# A minibinder at the surface of a LuxR-family regulator

We start with a helical minibinder of 94 residues, set against a LuxR-family regulatory protein from Pseudomonadota, or possibly a single domain of it.

The target: MIVNISDNAHSHEKRLTPALYRLLEACLEKKTTNTKVLAAHLCRSPATIRTEFQRVLAFMDAHCRYEALRAAEENGLIRRKRR

The starting design: MSEEEEREIDEFIEELAKSDASLERLIYRLFDKVFEIADFREMSERTARRIVNKFLRKLRGPSKRDKRRLARLFLRLYRDFKRYFREDAEEEAQ

The predicted pose of the binder on its target:
């Protein structure tokens, strides 16, 4: 659902939601940002994956999925398994 | 890369070439869309180079030198992306 209340949308992006966290973790596990691969892995539609990535890009202020993933790891929001 | 994925990328290239965004921003958008659609693990560097050059041929205005710089940026992102997920082998200095 798209909320047309900009203040609430901006103020609630200080943390990764569980869904966005799972998406970024899946990127590290599958070593990809490909929509079809991630949709299959997470058992979600490709449209849902695209929507979740849009939210990730906004949260990280990133220009692409790779940049967002790298920034999330660098800021300690997600971690590669076993290190 | 499937024929459908290639068609999707070609359609995006046509739309992207009409955008008024900065040249570097266009390269980031192209990179993101290409690897949203296609899996980089199944794409050779030669194919990645072909895609970015197809996009650059549609741009009016930028010099040949600028287009070479932009192609290098795209390929740098491609290589960095592959290295980011690589666990094996060598510690390659950048």
């Amino acid at each position: 659902m798209i909320v047309n209340i900009s203040d609430n949308a901006h103020s609630h992006e200080k943390r990764l939601t569980p869904a966005l966290y799972r998406l970024l973790e899946a990127c590290l596990e599958k070593k990809t940002t490909n929509t079809k691969v991630l949709a299959a892995h997470l058992c979600r539609s490709p449209a849902t994956i695209r929507t979740e990535f849009q939210r990730v890009l906004a949260f990280m202020d990133a220009h692409c999925r790779y940049e967002a993933l790298r920034a999330a790891e660098e800021n300690g929001l997600i971690r590669r398994k076993r290190r | 890369m499937s024929e459908e994925e290639e068609r999707e990328i070609d359609e995006f290239i046509e739309e992207l070439a009409k955008s008024d965004a900065s040249l570097e921003r266009l390269i980031y958008r192209l990179f993101d869309k290409v690897f949203e659609i296609a899996d980089f693990r199944e794409m050779s560097e030669r194919t990645a180079r072909r895609i970015v050059n197809k996009f650059l041929r549609k741009l009016r205005g930028p010099s040949k030198r600028d287009k070479r710089r932009l192609a290098r940026l795209f390929l740098r992102l491609y290589r960095d992306f592959k290295r980011y997920f690589r666990e094996d082998a060598e510690e390659e200095a950048q």

Two binder helices form most of the interface. On helix 2, Tyr28, Phe31 and Asp32 lie along the target stretch from His63 to Tyr66, and Glu36 pairs with target Arg50 and Arg65. On helix 4, Phe81, Tyr84 and Phe85 cover the surface around target Leu28, Tyr66 and Leu69.

Every structure and every verdict on binding here comes from computation, with no experiment behind it. We make all swaps in the binder and compare each mutant with the parent, the best design so far. Swaps carry forward only when the mutant outperforms that parent.

## The aromatic side chains

We begin with Phe35Trp, at a ring that only grazes target Thr33 and Asn34. In silico, the mutant ties with the parent. Tryptophan grazes the same pair, so its extra bulk seems to go unused, although binder Tyr28 picks up a hydrogen bond to target Glu67.

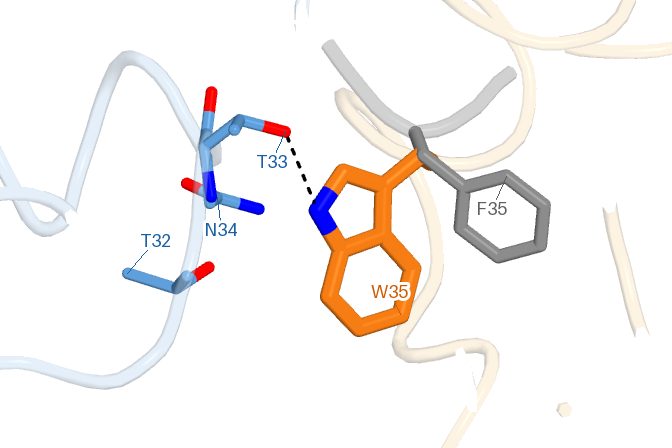
Phe35Trp, with the old side chain in gray, the new in orange, and target Thr32, Thr33 and Asn34 in blue. Only one of the repeated predictions is pictured each time, with dashes for its possible hydrogen bonds; the text goes by what most predictions agree on, which may be fewer bonds.

Tyr84Gln replaces a ring that lies against target Leu28, Tyr66, Leu69, Arg70 and Arg80 and hydrogen-bonds to Glu73. This mutant underperforms. Its placement is too uncertain to read contacts from, but glutamine probably cannot cover the same broad surface.

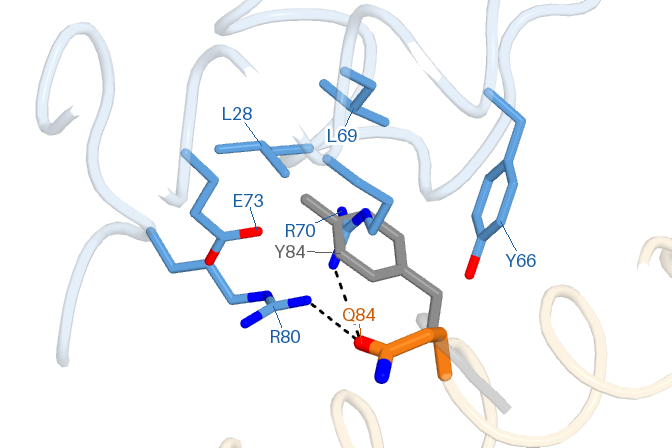
Tyr84Gln beside target Leu28, Tyr66, Leu69, Arg70, Glu73 and Arg80.

Next door, Phe85Arg changes a residue nestled against target Leu28, Lys31, Thr32 and Leu69. It underperforms by a wide margin. Again there is no reliable pose, though a positive charge would plausibly sit badly between leucines and a lysine.

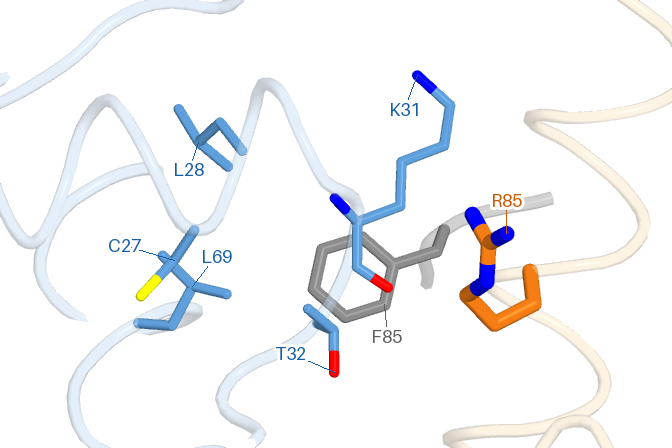
Phe85Arg with target Cys27, Leu28, Lys31, Thr32 and Leu69.

Phe85Met replaces that same ring, and the mutant comes out level with the parent. Methionine loses target Leu28 but keeps Lys31, Thr32 and Leu69. Together, the two swaps suggest that this site needs a nonpolar side chain, aromatic or otherwise.

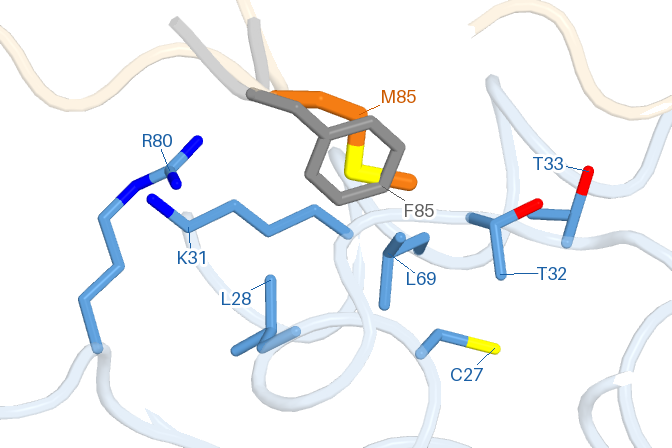
Phe85Met among target residues including Leu28, Lys31, Thr32 and Leu69.

## The end of helix 4 and the target loop around Thr33

Asp88Ile alters a residue with no lasting hold on the target. The mutant far outperforms the parent in silico and takes its place. Ile88 rests on target Arg80, which trades a hydrogen bond with the binder's Tyr84 backbone for a salt bridge with binder Glu91. Binder Ala89 and Glu92 also reach target Lys31. A nonpolar side chain apparently helps seat this whole end of the helix.

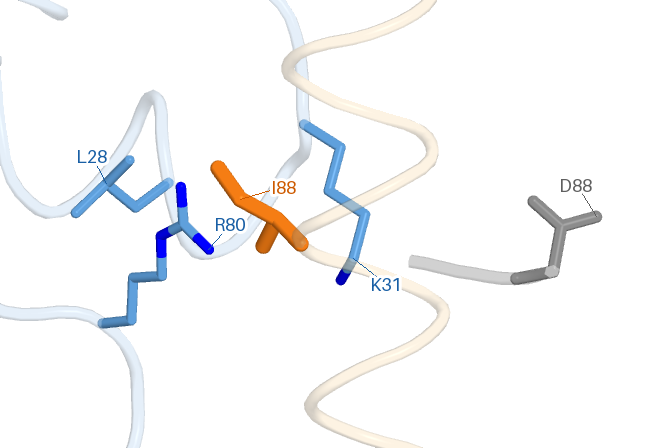
Asp88Ile near target Leu28, Lys31 and Arg80, with the old binder laid onto the new pose.

Phe35Ser returns to the ring that skims target Thr33 and Asn34. It outperforms the parent, so we keep it alongside Ile88. Serine hydrogen-bonds to target Thr33 through both side chain and backbone, while binder Arg41 loses its bond to target Lys30. A small polar residue likely suits this polar loop better than either ring.

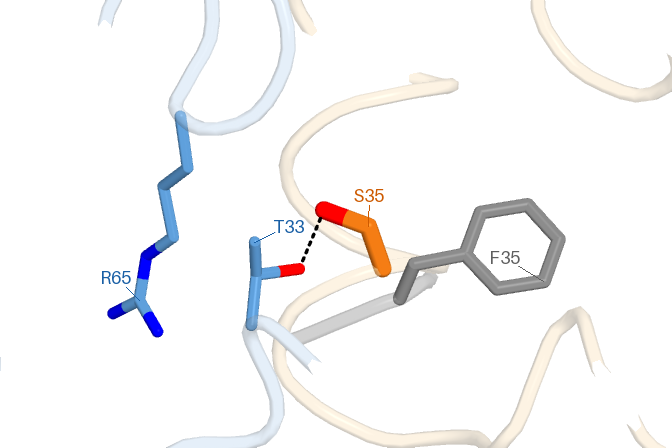
Phe35Ser with target Thr33 and Arg65.

Glu91Pro replaces the salt-bridge partner of target Arg80. The result underperforms. Proline makes no stable contact, and binder Ala89 and Glu92 let go of target Lys31. Both the missing charge and proline's tendency to break helices may contribute.

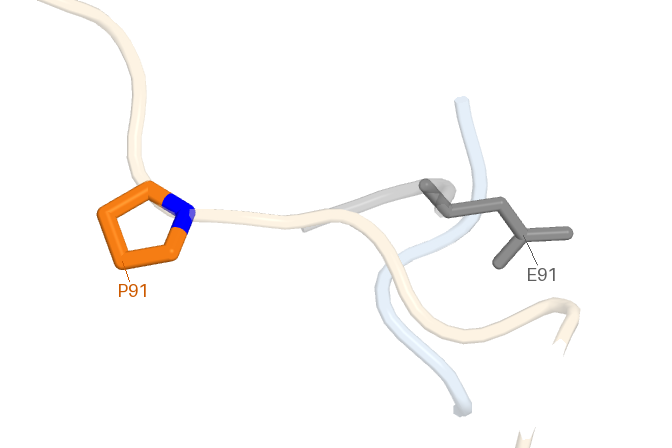
Glu91Pro, with the old binder superimposed on the new pose.

Phe81Ser + Ile88Trp changes residues that touch target Tyr66 and Arg80, respectively. The pair underperforms heavily. Serine still meets target Tyr66, and tryptophan reaches target Leu28, Arg79 and Arg80, but binder Ser35 and Asp80 each lose a hydrogen bond. We cannot tell whether the lost ring, the added bulk or both are responsible.

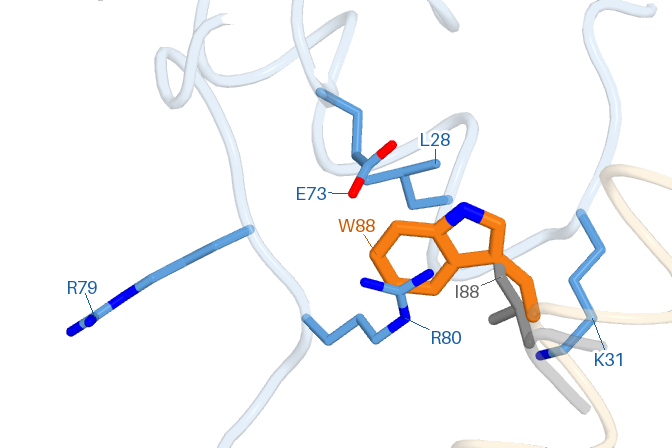
Ile88Trp with target Leu28, Lys31, Glu73, Arg79 and Arg80.

## Charged positions on helices 2 and 4

Arg25Gln removes a charge that has no regular partner on the target. The computed outcome is essentially unchanged. Glutamine finds no partner either, which is probably why, though binder Phe81 now touches target Thr33.

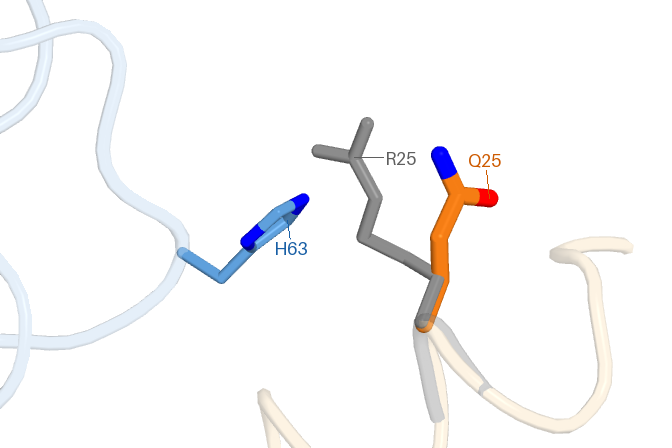
Arg25Gln near target His63.

Lys64Arg alters a helix 4 residue that also lacks a consistent target contact. This mutant matches the parent, as we might expect when the charge is preserved and the arginine stays unengaged.

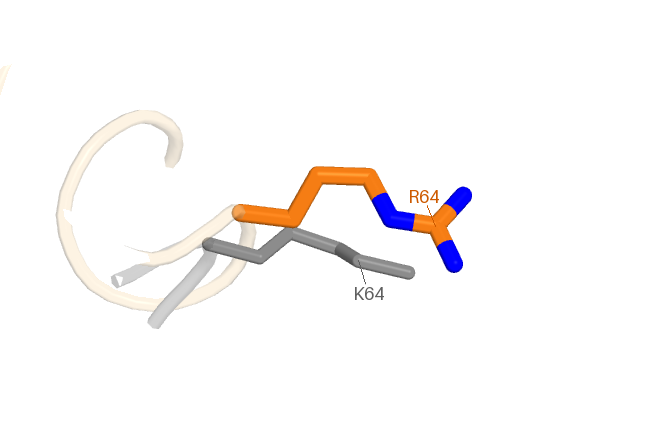
A close view of Lys64Arg on the binder.

Asp32Thr replaces a side chain that sits against target Cys64 and hydrogen-bonds to the backbone of target Arg65. It underperforms sharply. Threonine merely brushes target His63 and Cys64, and binder Ser35 loses its backbone bond to target Thr33. Aspartate's carboxylate seems to anchor helix 2 in a way a hydroxyl cannot.

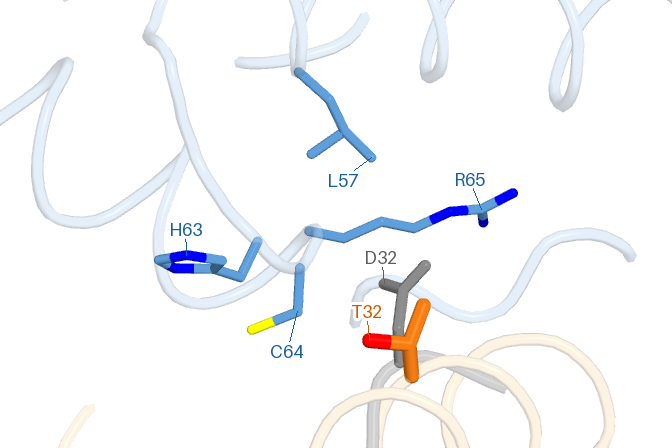
Asp32Thr with target Leu57, His63, Cys64 and Arg65.

## Around target Tyr66 and the arginines

Lys64Arg + Phe81Tyr combines the swap away from the interface with one at the ring resting on target Tyr66. In silico it is a draw, and neither swap is kept. Tyr81 retains that contact and adds hydrogen bonds to the side chain and backbone of target Thr33, so extra bonds need not bring a gain.

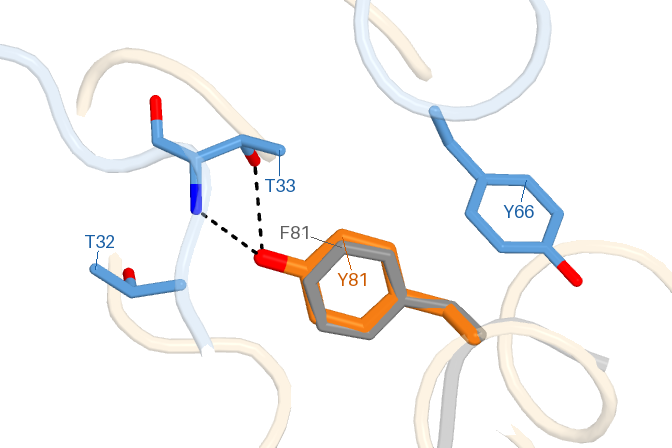
Phe81Tyr with target Thr32, Thr33 and Tyr66.

With Ile88Gly, we change the residue leaning on target Arg80. The parent far outperforms this mutant. Glycine makes no lasting contact, binder Ala89 leaves target Lys31, and binder Glu91 loses its salt bridge. This fits the idea that nonpolar packing seats the helix end, and glycine's flexibility may loosen it further.

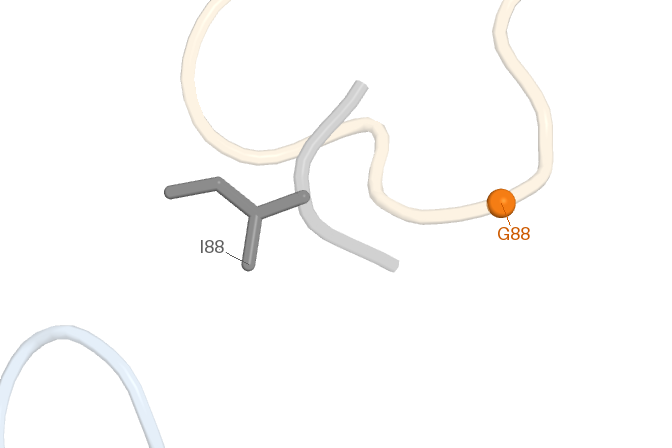
Ile88Gly, with the old binder overlaid on the new pose.

Glu36Tyr exchanges the acid that bridges target Arg50 and Arg65. Here the mutant greatly underperforms. Tyrosine keeps the backbone bond to target Thr35, touches both arginines and even hydrogen-bonds to target Arg50. It forms no salt bridge, however, which points to negative charge as the requirement.

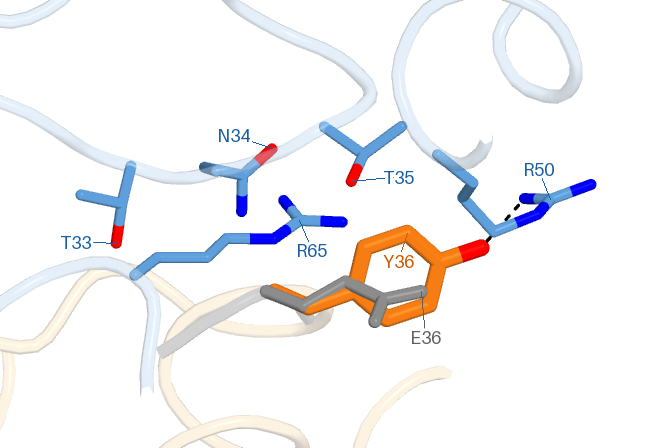
Glu36Tyr with target Thr33, Asn34, Thr35, Arg50 and Arg65.

Tyr84Pro revisits the ring spanning target Leu28, Tyr66, Leu69, Arg70 and Glu73. It underperforms severely in silico, with no trustworthy pose to inspect. Proline presumably both removes the broad contact and distorts helix 4.

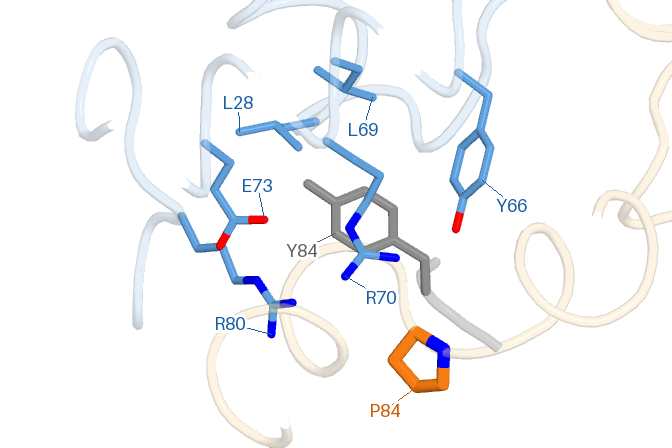
Tyr84Pro laid onto the earlier design's pose, with target Leu28, Tyr66, Leu69, Arg70, Glu73 and Arg80.

Phe40Pro + Phe81Tyr changes a loop residue with no settled target contact, along with the ring on target Tyr66. This pair outperforms the parent, and both swaps carry forward. Tyr81 again hydrogen-bonds to target Thr33, Pro40 stays unengaged, and binder Phe31 loses target Cys64 and Tyr66. Because Tyr81 brought no gain alongside Lys64Arg, the proline may matter, perhaps by stiffening the loop, but we never see it alone.

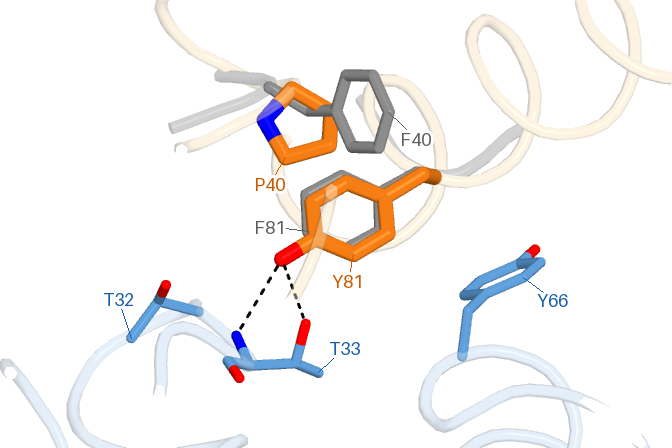
Phe40Pro + Phe81Tyr with target Thr32, Thr33 and Tyr66.

## Across both contact helices

In Arg29Met + Tyr81Glu, the old arginine just skims target His63, while the tyrosine engages target Thr33 and Tyr66. The mutant underperforms. Met29 has no stable contact, and Glu81 keeps only target Tyr66. Binder Ser35 loses its backbone bonds to the target loop, though binder Tyr28 gains target Glu67. A looser hold on that loop is a plausible cause, but the two swaps are not separated.

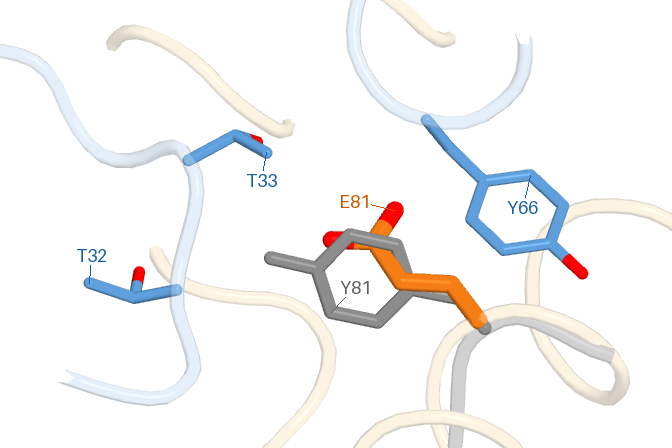
Tyr81Glu with target Thr32, Thr33 and Tyr66.

Glu36Asp + Ile88Val shortens both the acid facing target Arg50 and Arg65 and the side chain on target Arg80. It performs on a par with the parent, which stays. Asp36 keeps both salt bridges and adds a hydrogen bond to target Thr35, while Val88 touches target Lys31 and Arg80. Chemical character appears to count for more than exact length.

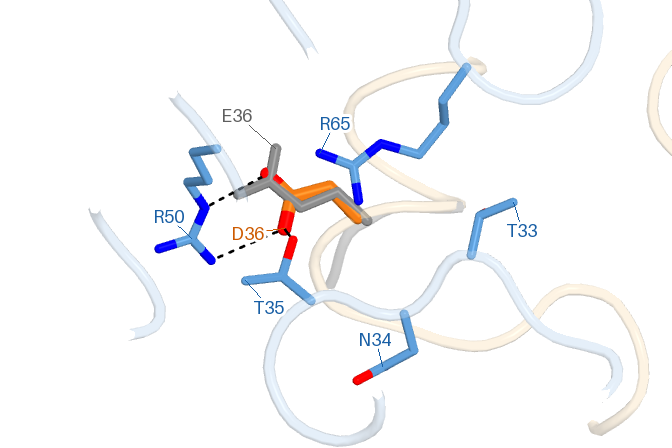
Glu36Asp with target Thr33, Asn34, Thr35, Arg50 and Arg65.

Leu77Tyr enlarges a residue in glancing contact with target Tyr66. The prediction hardly moves. Tyrosine reaches target Cys64 and hydrogen-bonds to target Glu67, but binder Tyr28 loses that cysteine and binder Asp80 loses its bond to target Tyr66. The gains and losses may simply cancel.

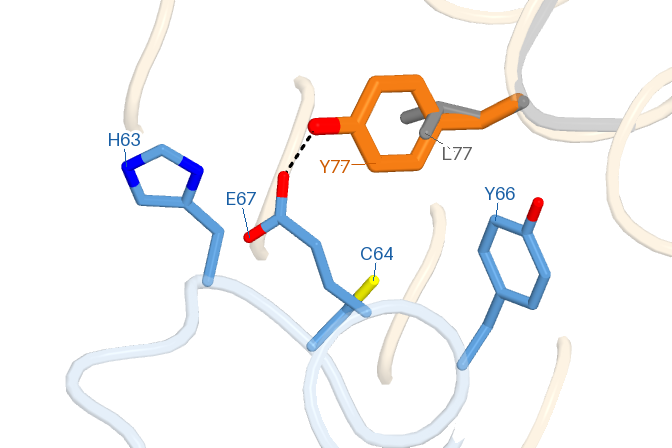
Leu77Tyr with target His63, Cys64, Tyr66 and Glu67.

## The whole interface

The best design carries Phe35Ser + Phe40Pro + Phe81Tyr + Asp88Ile. It far outperforms the start in silico, and its interface is predicted with confidence.

Its sequence: MSEEEEREIDEFIEELAKSDASLERLIYRLFDKVSEIADPREMSERTARRIVNKFLRKLRGPSKRDKRRLARLFLRLYRDYKRYFREIAEEEAQ

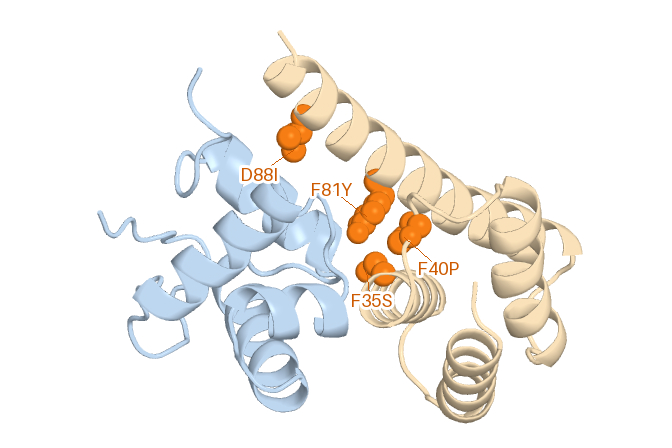
The final complex, with the target in pale blue, the binder in pale orange and the side chains that differ from the start as orange spheres.

So what does this target want? On binder helix 2, the predictions favor an aspartate at position 32 for the backbone of target Arg65, an acid at 36 for target Arg50 and Arg65, and a small polar residue at 35 beside target Thr33.

On binder helix 4, they favor tyrosine at 84, a sizeable nonpolar side chain at 85 and an aromatic ring at 81, where tyrosine does best together with proline at loop position 40. A branched nonpolar residue at 88 appears to let binder Glu91 and Glu92 pair with target Arg80 and Lys31.

The same predictions argue against trading the helix 2 acids for neutral residues, putting glutamine at 84 or arginine at 85, and bringing proline or glycine into the contacting stretch of helix 4.